# Designing a minibinder against an SRPBCC family protein

A lysine stands in the middle of this site, projecting from a target helix among the binder's aromatic rings and acidic loop. The target is an SRPBCC family protein from Chloroflexota, and its partner is a 79-residue minibinder.

Target sequence: MPKFEREIEIDAPVEKVWKVITDPNHWSQWFPGVEGVSNATSASVGSIVEWTSTGQTGSATIVKMEPMKYLEILTQMGDDKDSHVFKLKPSGGFFGLKDDECKVEYTLDTLMGGGILGNFVAGGNPKDAMRVKKTMHLLRKLVESL

Starting binder: LKYEKYLGSPEAAEFFLAIVNQFRAERDAWIAEEPDLPDEEGELDDETFRDMFKIFTGRFPGYTNLDEFIRLAKEVLAQ

Folding the sequences together gives this model.
């Protein structure tokens, strides 16, 4: 299964980052491909959020949540199925400064059928590799602007 | 041996460079959308390179440097 992982530090408390990623109304601002969402309430385990991209409607299922620690989302748009995992923890900051930063680890797993070809060299799909970098960049930018 | 096989042939070198070029095209598209993006945000770093190409080796002890792989691929194609 192709996987990409990216870890960043966001200059914000874990609580703030958590509030942003669990609020589907923010997704279009940081989550690449999401142009709009329906049923705009905070995410809870088992909920299904409808999202739109380029005239299509897809689903996002909240598979697992551990408040301020772990969020797992399964997105589907047509034949494209993706698993998104966010792991959060407070980080120590710069040179002994503490607790106003959040380390975010994002894992994208593209759940494609087909062996090596469907894997396109194990998540070697340049678009997916770039999407992970965009996701983390835009999330940090949004959170730090709020 | 697998490493040598995949980088030691013109076909493998072309495939590798095509993937790198495609990634750089995605970077260029992102820069066009966000002109103030710091240059390093779109770069193909060693972690991304390793994830994109892990099928070639399973492991790359001493060969995780993107510039080295690009140089080797170009040398193969120049032969």
């Amino acid at each position: 299964m192709p996987k990409f992982e990216r870890e960043i530090e966001i200059d914000a408390p874990v609580e703030k980052v958590w509030k942003v990623i669990t609020d589907p109304n923010h997704w279009s601002q940081w989550f690449p491909g999401v142009e709009g969402v329906s049923n705009a309430t905070s995410a809870s385990v088992g909920s299904i959020v409808e999202w739109t991209s380029t005239g299509q409607t897809g689903s996002a299922t909240i598979v697992k949540m551990e408040p301020m620690k772990y969020l797992e989302i399964l997105t589907q748009m047509g034949d494209d199925k993706d698993s998104h995992v966010f792991k959060l923890k407070p980080s120590g900051g710069f040179f002994g400064l503490k607790d106003d930063e959040c380390k975010v680890e994002y894992t994208l797993d593209t759940l494609m059928g087909g062996g090596i070809l469907g894997n396109f060299v194990a998540g070697g799909n340049p678009k997916d590799a770039m999407r992970v970098k965009k996701t983390m960049h835009l999330l940090r930018k949004l959170v730090e602007s709020l | 041996l697998k490493y040598e096989k995949y980088l030691g042939s013109p076909e493998a070198a072309e495939f590798f460079l095509a993937i790198v070029n495609q990634f750089r095209a995605e970077r260029d598209a992102w820069i066009a959308e966000e002109p103030d993006l710091p240059d390093e945000e779109g770069e193909l770093d060693d972690e991304t390179f390793r994830d994109m190409f892990k099928i070639f080796t399973g492991r790359f002890p001493g060969y995780t440097n993107l510039d080295e792989f690009i140089r080797l691929a170009k040398e193969v194609l120049a032969q």

That lysine is Lys133. Its helix offers a nonpolar patch at Pro126, Ala129 and Met130, followed by Lys134, His137, Arg140 and Lys141, while a nearby target strand presents Phe4 and Arg6. The binder meets this surface with helix 2, helix 3 and the loop between them.

All structures and changes in binding here come from computation, not measurement. Each step makes substitutions in the incumbent, the best design so far.

## Step 1: R27F

R27F, in binder helix 2, is predicted to weaken binding greatly. Arg27 only grazes target Met130, yet with phenylalanine the binder cannot be placed reliably. So faint a contact does not explain the loss, and the starting design remains the incumbent.

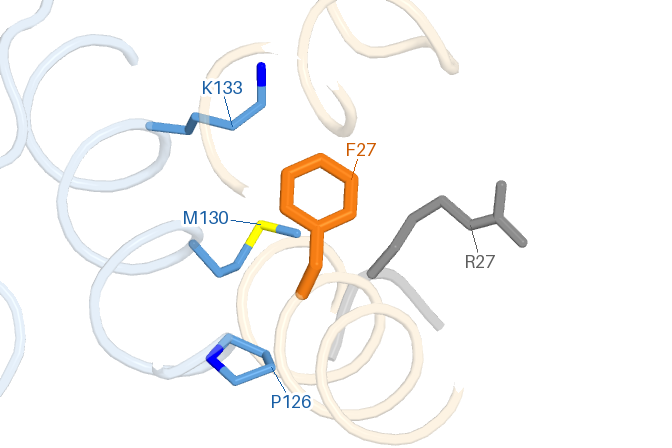
R27F laid onto the earlier pose near target Pro126, Met130 and Lys133, with the old side chain gray, the new one orange and target residues blue. Each close-up shows one of several predicted models, with close polar atoms joined by dashes; some don't hold up in repeat predictions, and the text doesn't count them.

## Step 2: K54Q

With K54Q in helix 3, predicted affinity rises. Neither side chain holds a steady target contact here. Elsewhere, binder Asp51 gains a hydrogen bond to the backbone of target Glu5, while binder Ile19 leaves target Phe120. Removing a positive charge may ease the approach to this basic surface. K54Q is carried forward.

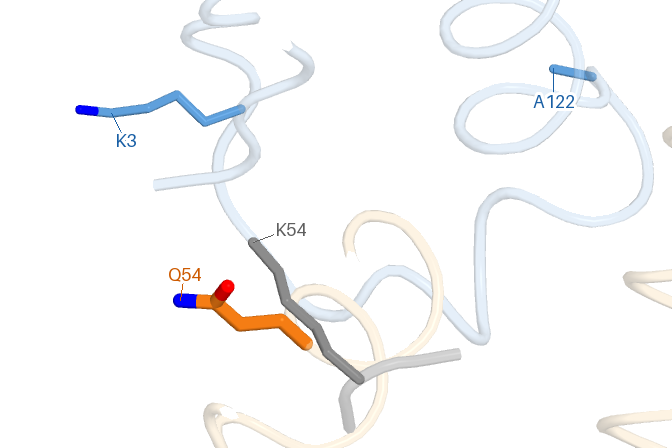
K54Q with target Lys3 and Ala122.

## Step 3: Q22Y

The Q22Y variant is predicted to bind worse. Both side chains rest on target Pro126 from helix 2, so the ring seems to act indirectly. Binder Asp36 gains a salt bridge to target Lys141, but binder Phe23 and Glu26 come away from target Lys133 and Lys127, respectively, and Asp51 loses its new hydrogen bond. Gln22 stays.

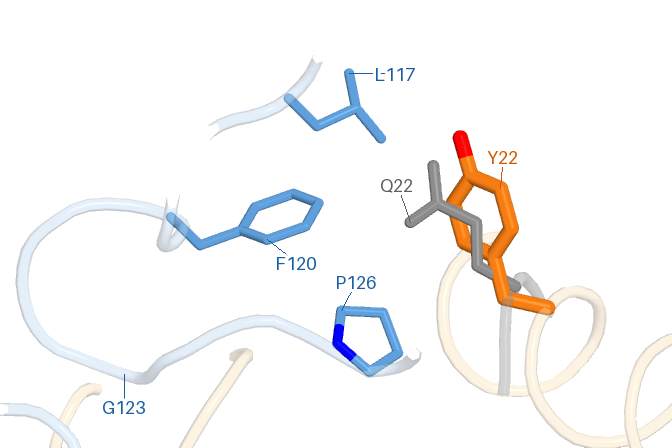
Q22Y with target Leu117, Phe120, Gly123 and Pro126.

## Step 4: W30N

W30N makes predicted affinity fall steeply. Trp30, on helix 2, lies across target Met130, Lys133, Lys134 and His137, and with asparagine no dependable binding arrangement emerges. A small amide probably cannot replace a broad ring against methionine, histidine and the hydrocarbon stems of the lysines. The incumbent stands.

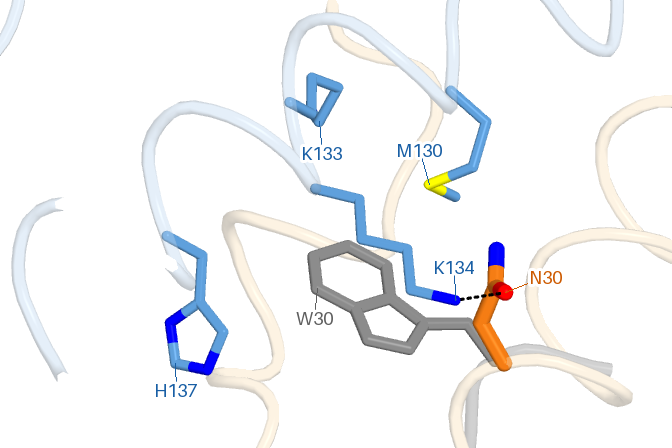
W30N with target Met130, Lys133, Lys134 and His137.

## Step 5: T48D

T48D, in helix 3, is predicted to strengthen binding. Thr48 merely brushes target Arg6, Ala129 and Lys133, whereas aspartate forms salt bridges with Arg6 and Lys133 and lies against the lysine. Its carboxylate appears well placed between the positive charges of strand and helix.

The binder also shifts. Its Phe23 meets target Pro126, its Leu44 meets Met130, and its Glu47 pairs with Arg6. In exchange, Lys133 loses packing from Phe23 and a backbone hydrogen bond with binder Glu41, and binder Asp45 releases Arg6. This variant becomes the incumbent.

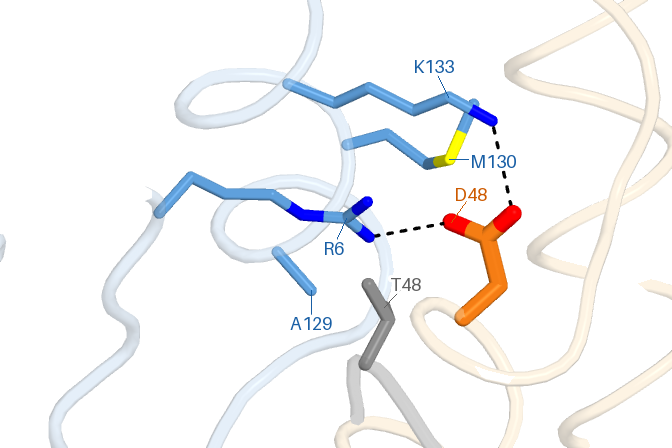
T48D with target Arg6, Ala129, Met130 and Lys133.

## Step 6: W30Y

W30Y is predicted to be strongly deleterious. Tyrosine still reaches target Lys134 and His137 but gives up Met130 and Lys133. Binder Glu34 also loses its hydrogen bond to His137, and binder Leu44 leaves Met130. The smaller ring apparently spans too little of the helix, and Trp30 is retained.

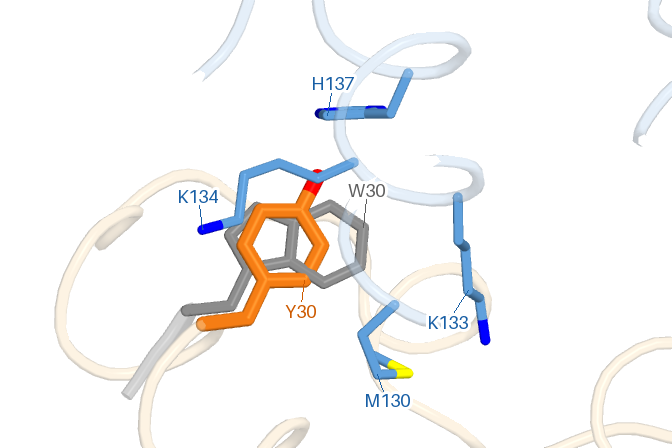
W30Y with target Met130, Lys133, Lys134 and His137.

## Step 7: F15Y/A18D/E43T

Together, F15Y/A18D/E43T are predicted to be beneficial. In helix 2, Phe15 by now has no steady target contact, and tyrosine only skims target Val121. Position 18 makes no lasting contact as alanine or aspartate. In the loop, Thr43 preserves Glu43's backbone hydrogen bond to target Lys133, and binder Glu41 regains its own. A better seated loop could account for the gain, but no single substitution can be credited. All three are carried forward.

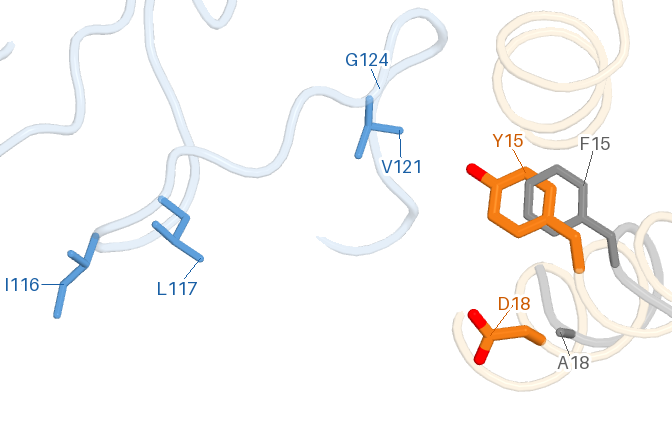
F15Y and A18D with target Ile116, Leu117, Val121 and Gly124.

## Step 8: E26S/E33D/D51S

Predicted affinity falls sharply with E26S/E33D/D51S. On helix 2, Ser26 keeps target Met130 but loses Lys127, and Asp33 lacks Glu33's salt bridge to target Lys134. On helix 3, Ser51 keeps target Phe4 but loses Ala129. Every side chain is shorter, which suggests a loss of reach, though their shares cannot be separated. None is kept.

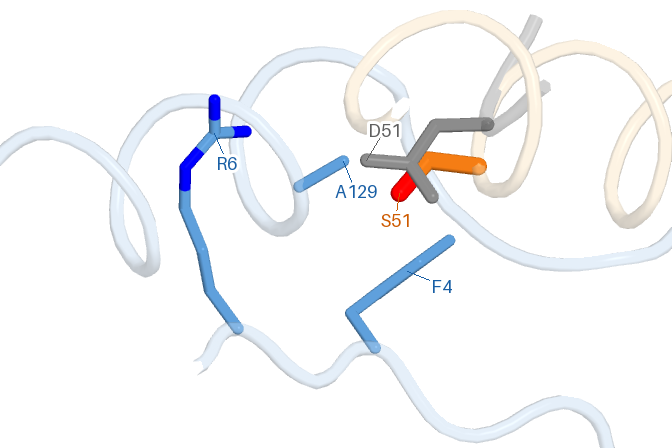
D51S with target Phe4, Arg6 and Ala129.

## Step 9: D51Y

The D51Y variant is predicted to bind much worse. Tyrosine retains aspartate's contacts with target Phe4 and Ala129, and adds packing on Glu5 and a hydrogen bond to its backbone. However, binder Glu47 loses its salt bridge to target Arg6. Poorer charge pairing near that arginine may outweigh the added contact. Asp51 stays.

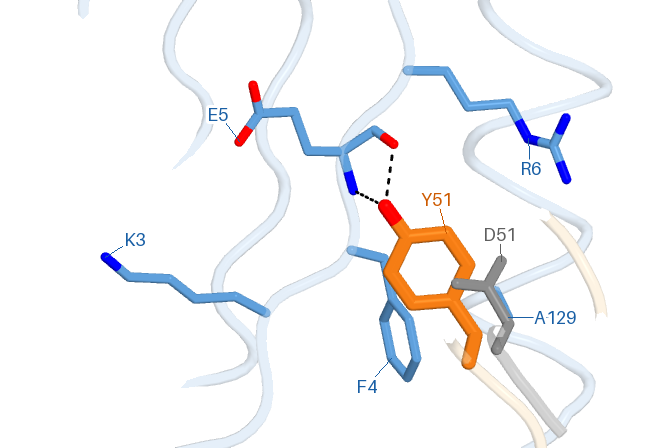
D51Y with target Lys3, Phe4, Glu5, Arg6 and Ala129.

## Step 10: I55H

I55H, in helix 3, is predicted to weaken binding severely. Ile55 nestles against target Phe4, Gly124, Asn125 and Pro126, while histidine lies against Phe120 and Gly123 instead. Binder Glu41 and Gln54 lose backbone hydrogen bonds with target Lys133 and Lys3, respectively, and binder Leu44 leaves Met130. A branched nonpolar side chain seems to fit this junction better than a polar ring. Ile55 is retained.

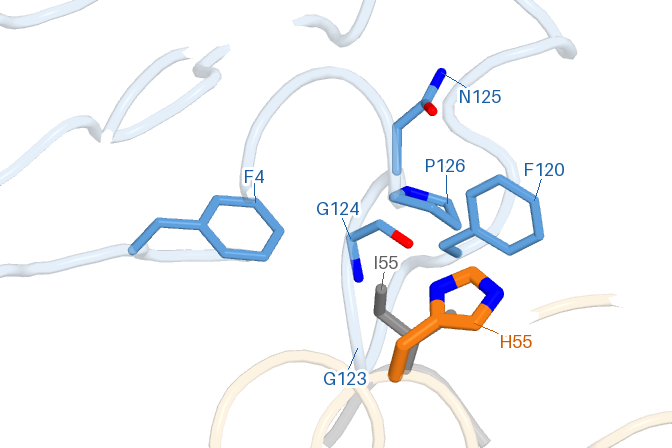
I55H with target Phe4, Phe120 and Gly123 through Pro126.

## Step 11: E26V/T43Q/D51E

The combination E26V/T43Q/D51E is predicted to be roughly neutral. Val26 holds target Met130 but not Lys127, and Gln43 maintains the backbone hydrogen bond to target Lys133, although binder Glu41 loses its own. Glu51 keeps target Phe4 and Ala129 and forms a salt bridge to Arg6, as binder Glu47 gives one up. Gains and losses may cancel, and the incumbent is unchanged.

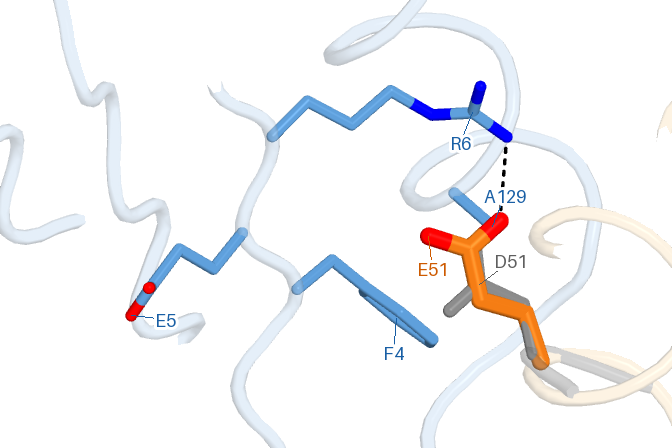
D51E with target Phe4, Glu5, Arg6 and Ala129.

## Step 12: E26D/R27T/D45Y

E26D/R27T/D45Y brings a large fall in predicted affinity. In the incumbent, Glu26 lies against target Lys127 and Met130, Arg27 grazes Met130, and loop residue Asp45 once again bridges target Arg6 as well as Lys133. The variant has no trustworthy placement. Removing those salt bridges is a plausible cause, but Arg27 has already been sensitive to substitution on its own. The set is discarded.

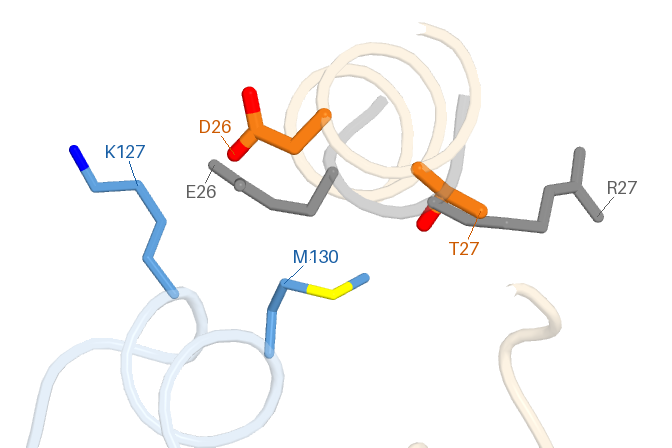
E26D and R27T with target Lys127 and Met130.

## Step 13: I19V/T43R/D48T

With I19V/T43R/D48T, the design is predicted to bind far worse. Val19 settles on target Asn125 and Pro126, where Ile19 only brushed the proline. Arg43 loses the backbone hydrogen bond to target Lys133, and Thr48 forfeits the salt bridges to Arg6 and Lys133.

The binder shifts, bringing its Phe49 and Phe56 onto target Pro126 and its Met52 onto Ala129, while its Gln22, Phe23 and Glu41 lose packing. The new nonpolar contacts apparently cannot replace the polar network. The incumbent stands.

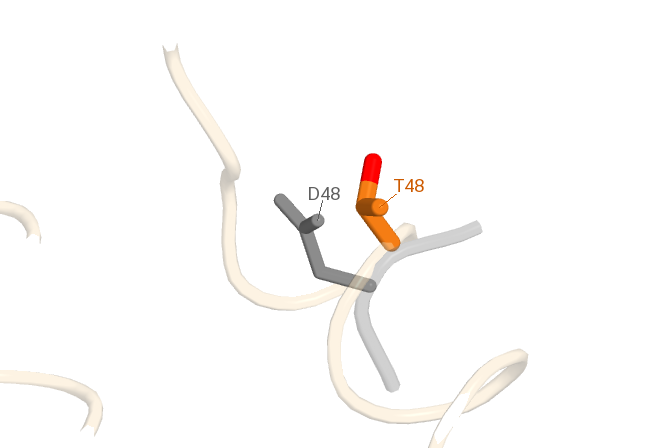
D48T, with the old binder laid onto the new pose and no target residue close enough to draw.

## Step 14: E34Y

In the loop, E34Y is predicted to be highly deleterious. Glu34 rests on target His137, hydrogen bonds to it and forms a salt bridge with Lys141. Tyrosine trades all this for contact with target Leu138, and binder Glu41 loses its backbone bond to Lys133. A carboxylate likely suits this end of the site because it supplies both charge and a hydrogen bond acceptor. Glu34 stays.

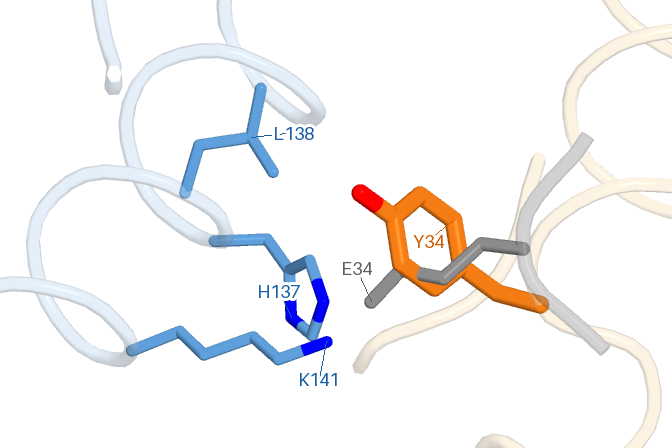
E34Y with target His137, Leu138 and Lys141.

## Step 15: R27A

Predicted affinity falls a long way with R27A. Alanine, like arginine, hardly meets target Met130, but binder Leu44 loses that methionine and binder Ile55 loses target Gly124. Since both a small and a bulky uncharged replacement fare badly, Arg27 may support the binder's own structure, something its target contacts cannot establish. It is retained.

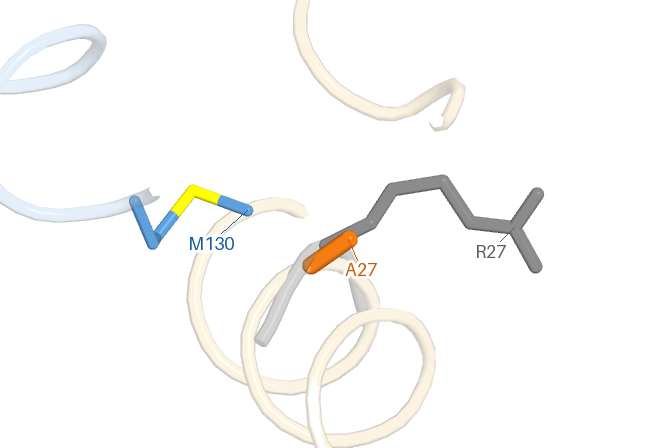
R27A with target Met130.

## Step 16: L44E/D51F/I55Y

L44E/D51F/I55Y is predicted to weaken binding greatly. Glu44 loses leucine's contact with target Met130. Both new rings abandon target Phe4 and their other former partners for the target loop, Phe51 lying on Gly123 and Tyr55 on Ala122 and Gly123.

As the binder moves, its Gln22 and Phe23 turn from target Pro126 and Ala129 to Lys127, and its Glu41 loses the bond to Lys133. The rings may be too bulky for the original fit, though the new charge could also contribute. None is kept.

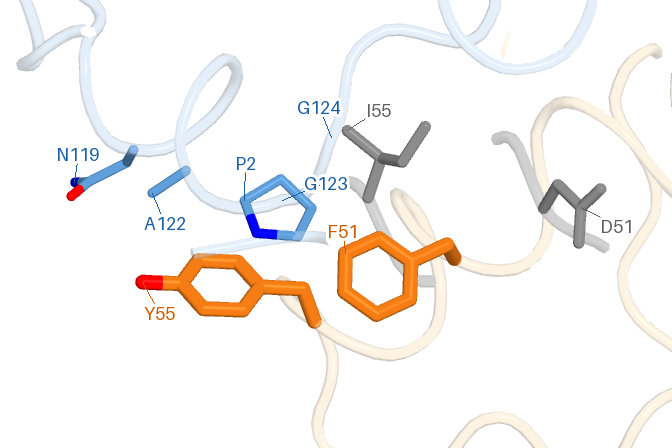
I55Y and D51F with target Pro2, Asn119 and Ala122 through Gly124, the old binder laid onto the new pose.

## Step 17: W30F

The W30F variant is predicted to bind much worse. Phenylalanine contacts target Met130, Lys134 and His137 but misses Lys133, which also loses its backbone hydrogen bond with binder Glu41. Tyrosine misses the same lysine, suggesting that tryptophan's fused rings provide coverage a single ring cannot. Trp30 stays.

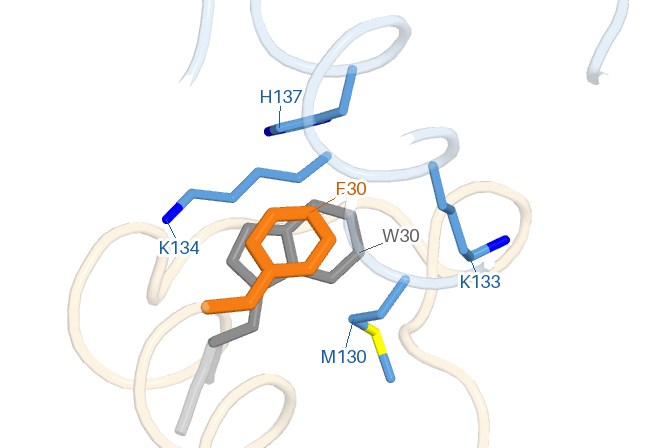
W30F with target Met130, Lys133, Lys134 and His137.

## The final design

The best design is the incumbent from step 7, carrying F15Y/A18D/E43T/T48D/K54Q. It is predicted to bind far better than the starting design, and its interface is modelled with confidence.

Final binder: LKYEKYLGSPEAAEYFLDIVNQFRAERDAWIAEEPDLPDEEGTLDDEDFRDMFQIFTGRFPGYTNLDEFIRLAKEVLAQ

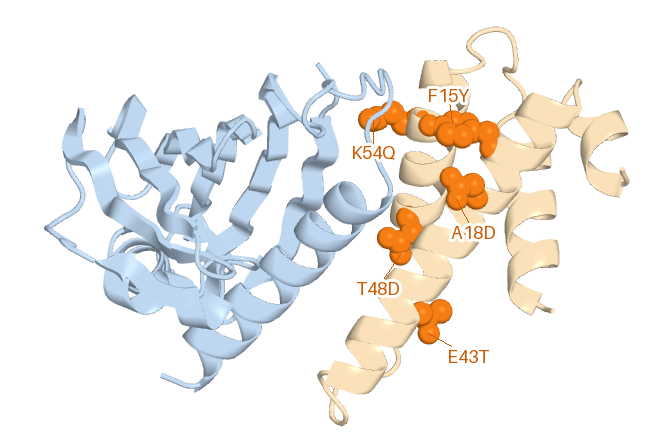
The whole final complex, with the target pale blue, the binder pale orange and side chains that differ from the start as orange spheres.

## What this target wants

The predictions favor acidic side chains facing the target's basic residues. The clearest cases are binder Asp48, between target Arg6 and Lys133, and binder Glu34, beside His137 and Lys141. The binder's Glu33, Glu41, Asp45 and Glu47 extend this network, though none is tested alone. Position 43 makes a backbone hydrogen bond as glutamate, threonine or glutamine. At 54, glutamine is favored over lysine, and in the final model it bonds to the backbone of target Lys3 and Gly123.

For packing, the predictions favor tryptophan at 30 along the target helix and isoleucine at 55 between target Phe4 and Pro126, with binder Phe23 and Leu44 covering Met130. They also favor keeping Gln22, an acidic residue at 51, and Arg27 despite its slight contact.

The changes to avoid are shrinking Trp30, stripping out the salt-bridging acids, and introducing the rings tried at binder positions 22, 27, 34, 51 and 55. On this surface, predicted affinity appears to depend more on matched charge and shape than on added bulk.